Student: The target is a DUF2380 domain-containing protein from Hyphomicrobium: MIAKRIVTLALAFALYPAAASAAQKAIIFPFDLIDQQQQFEIGLMPTGLDPEDKRRLEVITAELTKLIKDSGRYEVVDSAPIAKEIDDKSPIHKCNGCEDDLAKKVGADVAFIGTVRKASDVLFTVSIYVRDVANQKVINQGSSEIYGNTDKMWLRAVNYIVDRRLYADKGAK

The starting minibinder is: SLIRLIRKLRYFLAIYRKFKRFVKRHKNGEPPLHEGPPEESDEEIEEVDEQFAKLFEKILKSA

Computed backbone of the complex, before any changes:
């Protein structure tokens, strides 16, 4: 009787650290476009949000969400409860620090913010920032330049950043 | 105006030269000078070159 209770307590104690380390919650914000074409007055196309660029932003947001879910490092929280507020404060990368406040509303410990900087129809820079919500600071980031405006190229850039820049942090503080 | 066309062409040439340097390094097995995946296929490089041709045509038509 007493020996079984001791073994049970030891098993529960041994499992406690693993459960705590697996419980970090993450929010994934929609990727925003930064249109640099207007700064140079290139005038190649109307510089509003191109429907194809908007669609592709959604494609890579879904890919980032999938990659973070599949990593097992985070529990991705549902942003639906704050979806309207996210839209109202968009673009998130320019919202004067609203990222952390929004993340707190859904109980996230970490926030992923993505941007695509469009220099032209054929040159883009994808960037992903990881914020520590409690400390209100960027704790990791990565970027990738891509040539071409295809789903495959944008998806490869997101995969590269996640695999090679965000998860390759070996003991860096 | 002619000034705007010149700006567009100079900007295009700067980006195209950057892309051609990337292609040269990729063919030589050298790492890219920019951050990004090193594994673009030859088909993807050719597709990008075609997109540059389309961009050049857009610049000329906008003049």
């Amino acid at each position: 009787m007493i020996a079984k209770r001791i073994v049970t307590l030891a098993l529960a104690f041994a499992l406690y650290p693993a459960a705590a380390s697996a419980a970090q919650k993450a929010i994934i914000f929609p990727f925003d476009l930064i249109d640099q074409q207007q700064q140079f007055e290139i005038g190649l196309m109307p510089t509003g949000l191109d429907p194809e660029d908007k669609r592709r932003l959604e494609v890579i947001t879904a890919e980032l969400t999938k990659l973070i879910k599949d990593s097992g490092r985070y529990e991705v929280v549902d942003s639906a409860p704050i979806a309207k507020e996210i839209d109202d404060k968009s673009p998130i990368h320019k919202c004067n620090g609203c990222e952390d406040d929004l993340a707190k509303k859904v109980g996230a410990d970490v926030a992923f913010i993505g941007t695509v900087r469009k220099a032209s129809d054929v040159l883009f820079t994808v960037s992903i920032y990881v914020r520590d919500v409690a400390n209100q600071k960027v704790i990791n980031q990565g970027s990738s330049e891509i040539y071409g405006n295809t789903d495959k190229m944008w998806l490869r850039a997101v995969n590269y950043i996640v695999d090679r820049r965000l998860y390759a942090d070996k003991g860096a503080k | 105006s002619l000034i705007r066309l010149i700006r567009k062409l100079r900007y295009f040439l700067a980006i195209y030269r950057k892309f051609k340097r990337f292609v040269k390094r990729h063919k030589n097995g050298e790492p890219p000078l920019h951050e990004g995946p090193p594994e673009e296929s030859d088909e993807e490089i050719e597709e990008v070159d075609e997109q540059f041709a389309k961009l050049f045509e857009k610049i000329l038509k906008s003049a």

All structures and binding effects discussed here are predicted rather than measured.

The first mutant is F19A, in binder helix 1, where F19 rests against target Y147. Does it render the binder less effective?

Tutor: Yes, predicted binding is weaker. No reliable pose emerges, but alanine probably cannot replace the packing between two aromatic rings. The start remains the running best.

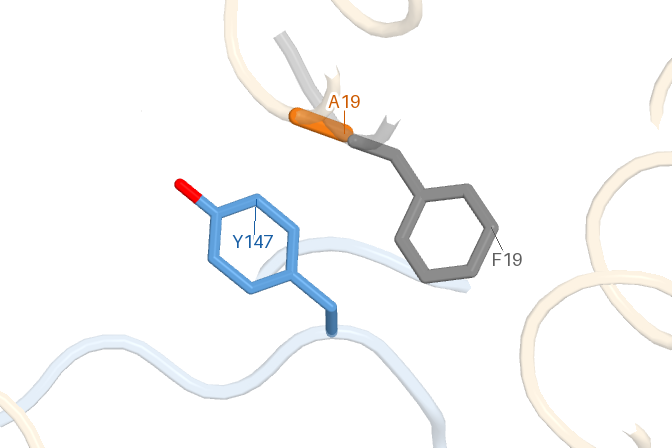
F19A beside target Y147, with the old side chain gray, the new one orange and target residues blue. In every panel, a dashed line is a polar contact in that particular model; the text counts only contacts that most of the models share.

Student: Next is K18Y/F19G/F22V/F52Y. All four original residues touch target Y147; K18 also meets target L123 and E145, and F52 target V122. Does this hurt binding?

Tutor: Yes, it hurts predicted binding, and the pose is uncertain. Stripping rings from around Y147 or losing the K18 salt bridge to E145 could each contribute.

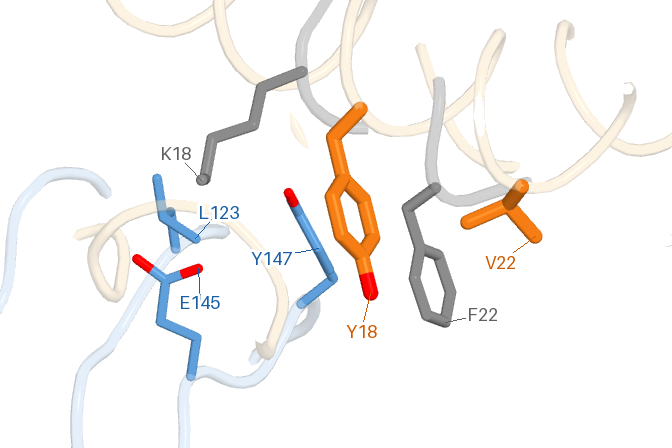
K18Y and F22V overlaid on the earlier pose, with target L123, E145 and Y147.

Student: Consider E35N/G36V/F52W/L55Y. In the binder's loop, E35 pairs backbones with target E145 and forms a salt bridge with target R165, while G36 grazes the surface. In helix 2, F52 touches target V122 and Y147, and L55 target L44. Is complex formation favoured or disfavoured?

Tutor: Disfavoured in the prediction, with no dependable placement. The lost charge or added bulk might be responsible.

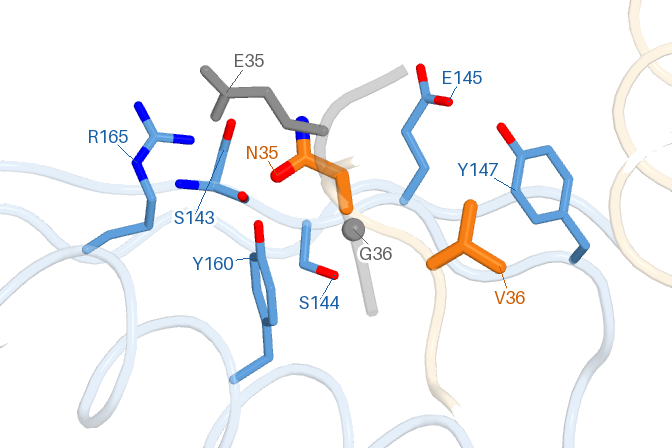
E35N and G36V near target S144, E145, Y160 and R165.

Student: What does E35D/Q51M/K54E do? Besides shortening E35, it replaces Q51, which touches target G148 and hydrogen-bonds to the target's N149 backbone, and K54, which has no steady partner.

Tutor: It weakens predicted binding. Without a trustworthy pose, the contacts cannot say which substitution matters.

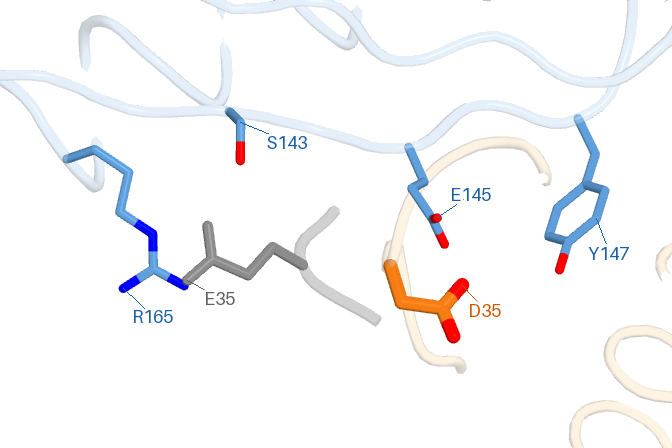
E35D overlaid on the earlier pose, with target S143, E145, Y147 and R165.

Student: G36K/E47Y/Q51N/S62T alters G36 and Q51 again, plus E47 and S62, which brush target T150 and L44 respectively. True or false: it binds about as well as the running best?

Tutor: False; it is predicted to bind worse. Its placement is unresolved, as is the cause, and we keep the start.

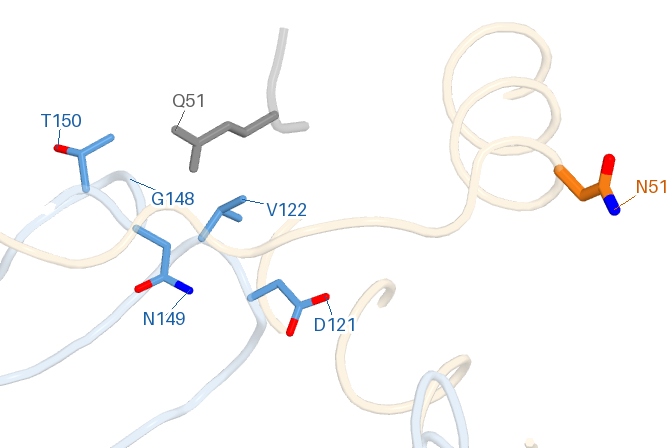
Q51N overlaid on the earlier pose, with target V122, G148 and N149.

Student: F12Q replaces a helix 1 residue with no consistent target contact. Does it make the binder less effective?

Tutor: No, it is predicted to be far more effective, and becomes the running best. Q12 hydrogen-bonds to target Q37, while binder E35 gains packing against target Y160 and binder Q51 against target V122. Glutamine probably supplies a polar partner that phenylalanine cannot, helping to seat the helix.

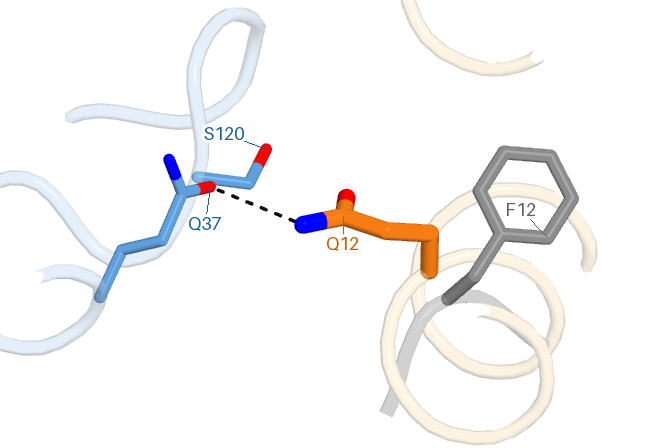
F12Q with target Q37 and S120.

Student: Now I15M/E39W/K58R. Binder I15 lies against target S120 and L123, E39 skims target R156, and K58 pairs with target D121. Does this hurt binding?

Tutor: Yes, predicted binding suffers greatly. M15 keeps only L123, W39 reaches target Y147, and R58 retains the salt bridge. Binder E44 loses its bridge to target K152, and V48 its contact with target M153. The new side chains may unsettle the fit, though none is tested alone.

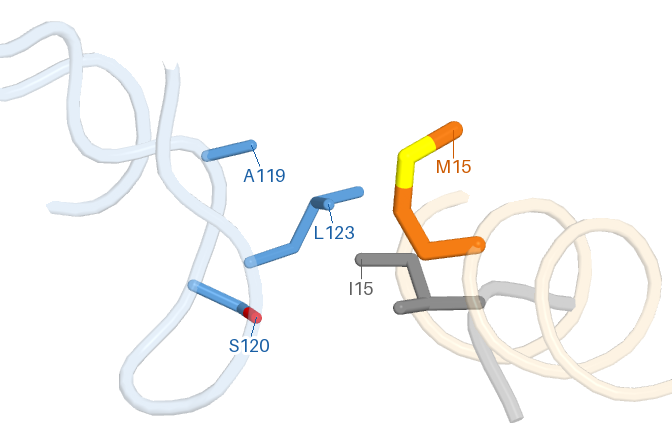
I15M with target A119, S120 and L123.

Student: Take E35D/G36D/E39S/E44N. Binder E35 now contacts target E145 and Y160, G36 and E39 make glancing contacts, and E44 forms salt bridges with target K152 and R156. Is complex formation favoured or disfavoured?

Tutor: Favoured, by prediction, making this the running best. D35 keeps the backbone pairing and hydrogen-bonds to target S143. D36 and S39 make backbone hydrogen bonds with target R165 and R156 respectively, and N44 bonds to K152. These may outweigh the lost salt bridges and the like charges of D36 and target E145 sitting close together.

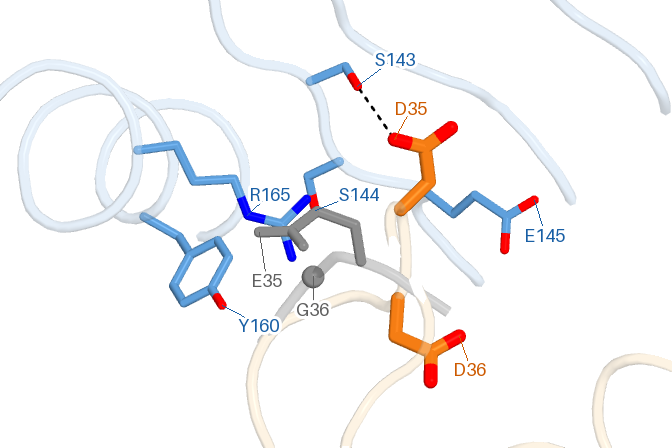
E35D and G36D with target S143, E145, Y160 and R165.

Student: What does K18E/N44E/V48T/Q51M do? Binder K18 bridges to target E145, N44 bonds to target K152, V48 touches target Y147 and M153, and Q51 meets target V122, G148 and N149.

Tutor: It weakens modelled binding. E44 regains both salt bridges, T48 bonds to the Y147 backbone, and M51 packs without hydrogen bonds. However, E18 only grazes Y147, and the backbone bonds from binder D36 and S39 disappear. Reversing the charge beside E145 is a plausible cause.

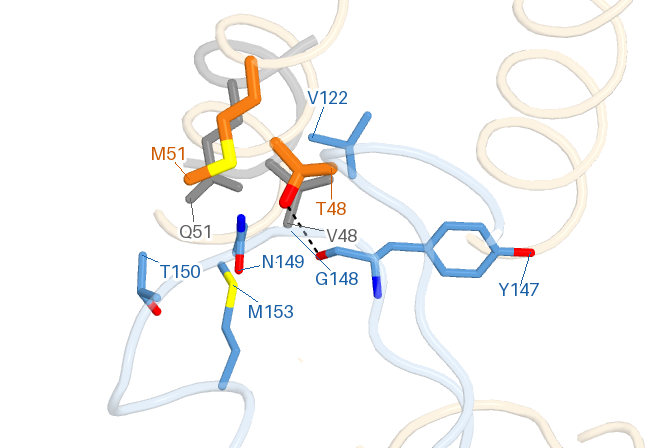
Q51M and V48T with target V122, Y147, G148, N149 and M153.

Student: K18H changes only that lysine, which also leans on target L123 and Y147. True or false: this mutant and the running best bind about equally?

Tutor: False; the mutant is expected to bind worse. H18 keeps the packing and hydrogen-bonds to target E145 and Y147, but the salt bridge is gone. Since histidine is mostly neutral, positive charge seems to matter here.

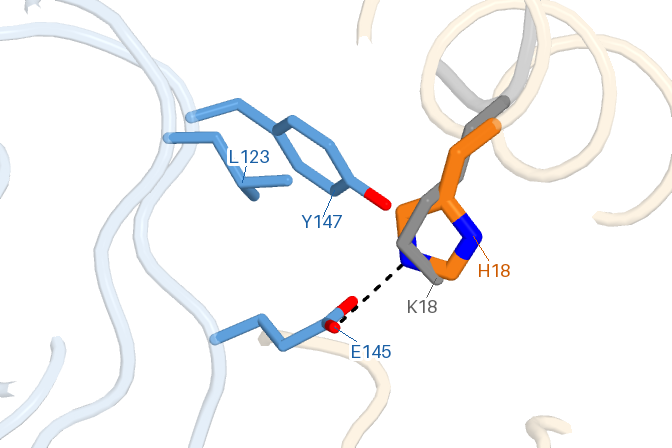
K18H with target L123, E145 and Y147.

Student: Q12F/K18R/P38F changes K18 again, along with Q12, now bonded to target Q37 and S120, and loop residue P38, which rests on target R156 and Y160. Is the binder less effective?

Tutor: Yes, far less in the prediction, with no reliable pose. Undoing the helpful F12Q is the likeliest reason, so this says little about arginine at 18.

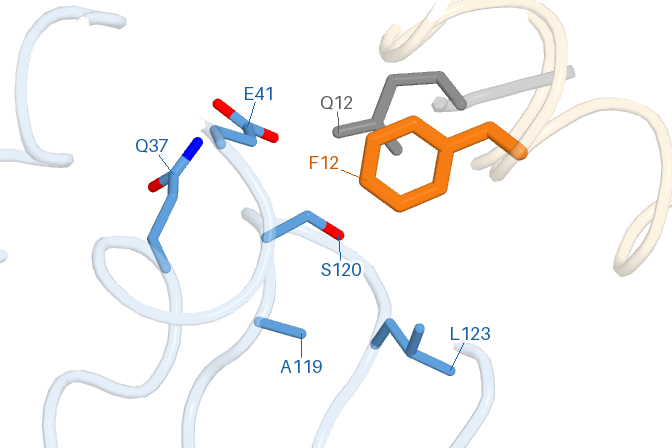
Q12F with target Q37, E41 and S120.

Student: Next comes Y11F/P37T/Q51N. Binder Y11 touches target I42 and A119, hydrogen-bonding to the latter's backbone. P37 sits against target E145 and Y147, and Q51 bonds to target N149. Does this hurt binding?

Tutor: Yes, computed binding falls sharply, and placement is uncertain. Removing the tyrosine hydroxyl may cost an anchor, while replacing proline may loosen the loop.

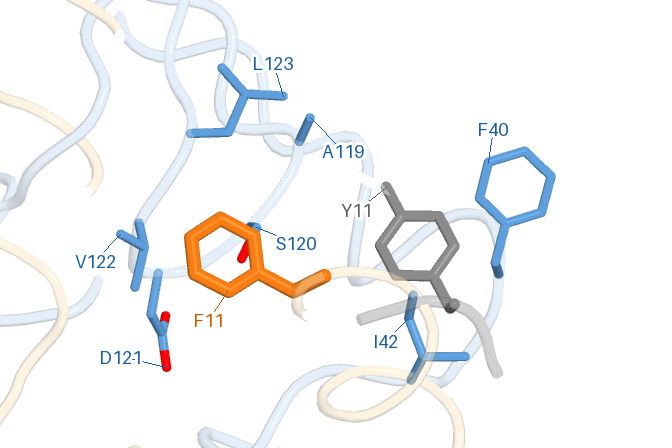
Y11F overlaid on the earlier pose, with target F40, I42 and A119.

Student: In D36G/S39P/Q51M, the outgoing residues hydrogen-bond to target R165, R156 and N149 respectively, and D36 lies near target E145. Is complex formation favoured or disfavoured?

Tutor: It is predicted to be favoured, giving a new running best. G36 and P39 touch only lightly, M51 rests on target V122 and G148, and binder D35 gains a hydrogen bond to target Y160. Relieving repulsion with E145 or stiffening the loop could help. Q51M also appears in losing mutants, so its own contribution is unclear.

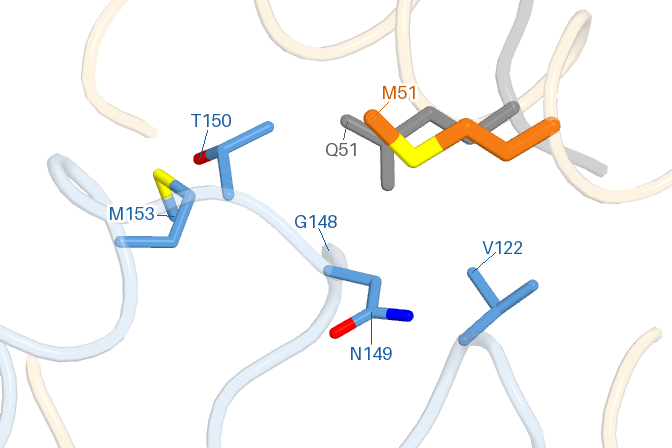
Q51M with target V122, G148 and N149.

Student: What does D35H/G36W/P38E/F52W do? Binder D35 engages target E145, Y160 and R165, G36 skims the target strand, P38 makes a backbone bond with target R156, and F52 covers target V122 and Y147.

Tutor: It greatly weakens predicted binding. No clear pose results, but tryptophan might crowd the strand, and histidine would give up the salt bridge to R165.

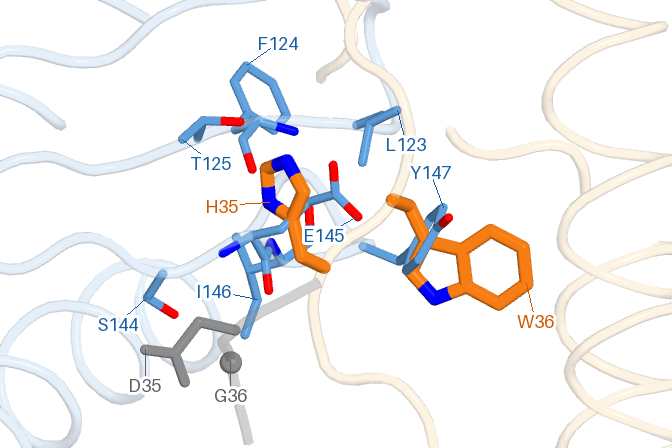
D35H and G36W overlaid on the earlier pose, with target S144, E145, I146 and Y147.

Student: Y11Q replaces the tyrosine now packed against target F40 and A119 and bonded to the A119 backbone. True or false: it matches the running best?

Tutor: False; modelled binding is worse. Q11 merely brushes F40, binder Q12 loses its bonds to target Q37 and S120, and binder I15 leaves S120. Tyrosine apparently holds its neighbours in position too.

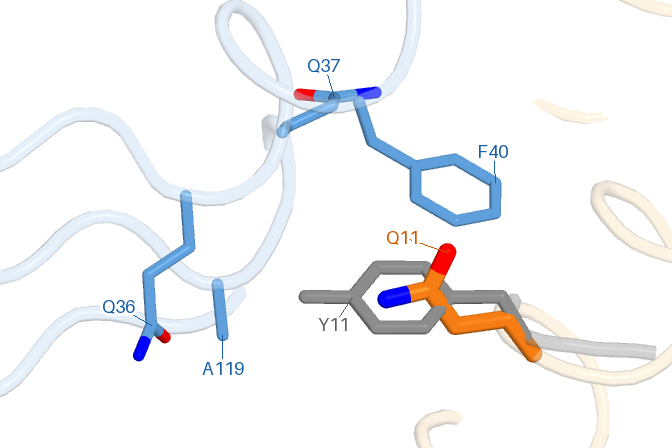
Y11Q with target Q36, Q37, F40 and A119.

Student: Consider R7Y/D35Y/F52M/L55Y. Binder R7 touches target F40 and L55 target D121, with D35 and F52 placed as before. Does it render the binder less effective?

Tutor: Yes, far less, by prediction. Y7 and M52 hardly reach the target, and Y35 keeps only the backbone pairing. Y55 spreads over target S120, D121 and V122, while binder Q12 loses its hydrogen bonds. Several weakened anchors probably add up.

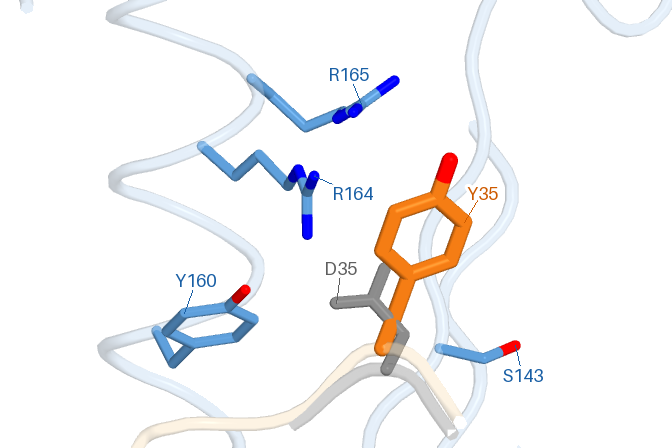
D35Y with target S143, Y160, R164 and R165.

Student: Y11F/H34S/G36Y changes Y11, bonded to target A119, H34, packed against target E145, and the lightly touching G36. Does it hurt binding?

Tutor: Yes, the predicted loss is large. F11 keeps its packing but lacks the hydrogen bond, and binder Q12 loses target Q37. S34 bonds to E145, and Y36 lies against target E145 and Y147. The missing hydroxyl or a displaced loop may outweigh those new contacts.

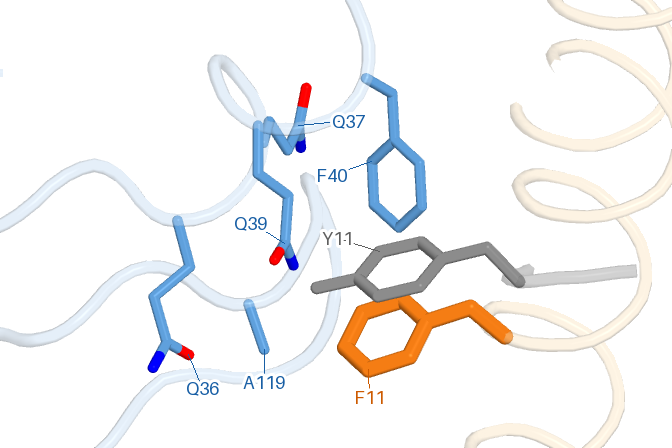
Y11F with target Q37, F40 and A119.

Student: Which design is best overall?

Tutor: The one carrying F12Q/E35D/E39P/E44N/Q51M relative to the start. It has a confidently modelled interface and far better predicted binding: SLIRLIRKLRYQLAIYRKFKRFVKRHKNGEPPLHDGPPPESDENIEEVDEMFAKLFEKILKSA

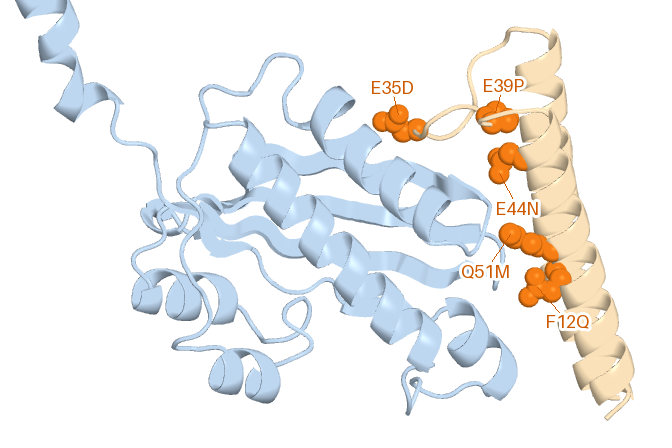
The final complex, with the target pale blue, the binder pale orange and side chains that differ from the start as orange spheres.

Student: What does this target want from a binder?

Tutor: The predictions favour four helix 1 residues most clearly, each supported by a single substitution. Tyrosine at 11 packs against target F40 and bonds to the A119 backbone, and glutamine at 12 bonds to target Q37 and S120. Lysine at 18 pairs with target E145, and phenylalanine at 19 meets target Y147. Binder F22, V48 and F52 complete the hydrophobic cover around Y147, while I15 packs against target L123 and M51 against target V122, though their individual value is untested.

In the loop, the predictions favour a backbone paired with target E145, an acid at 35 near target Y160 and R165, glycine at 36 and prolines after it. That evidence comes from combined substitutions, so it is less certain.

They argue against removing the rings at 11 or 19, returning phenylalanine to 12, or losing the positive charge at 18. Every mutant that adds a large aromatic residue to the loop is also predicted to bind far worse, even when that residue makes new contacts.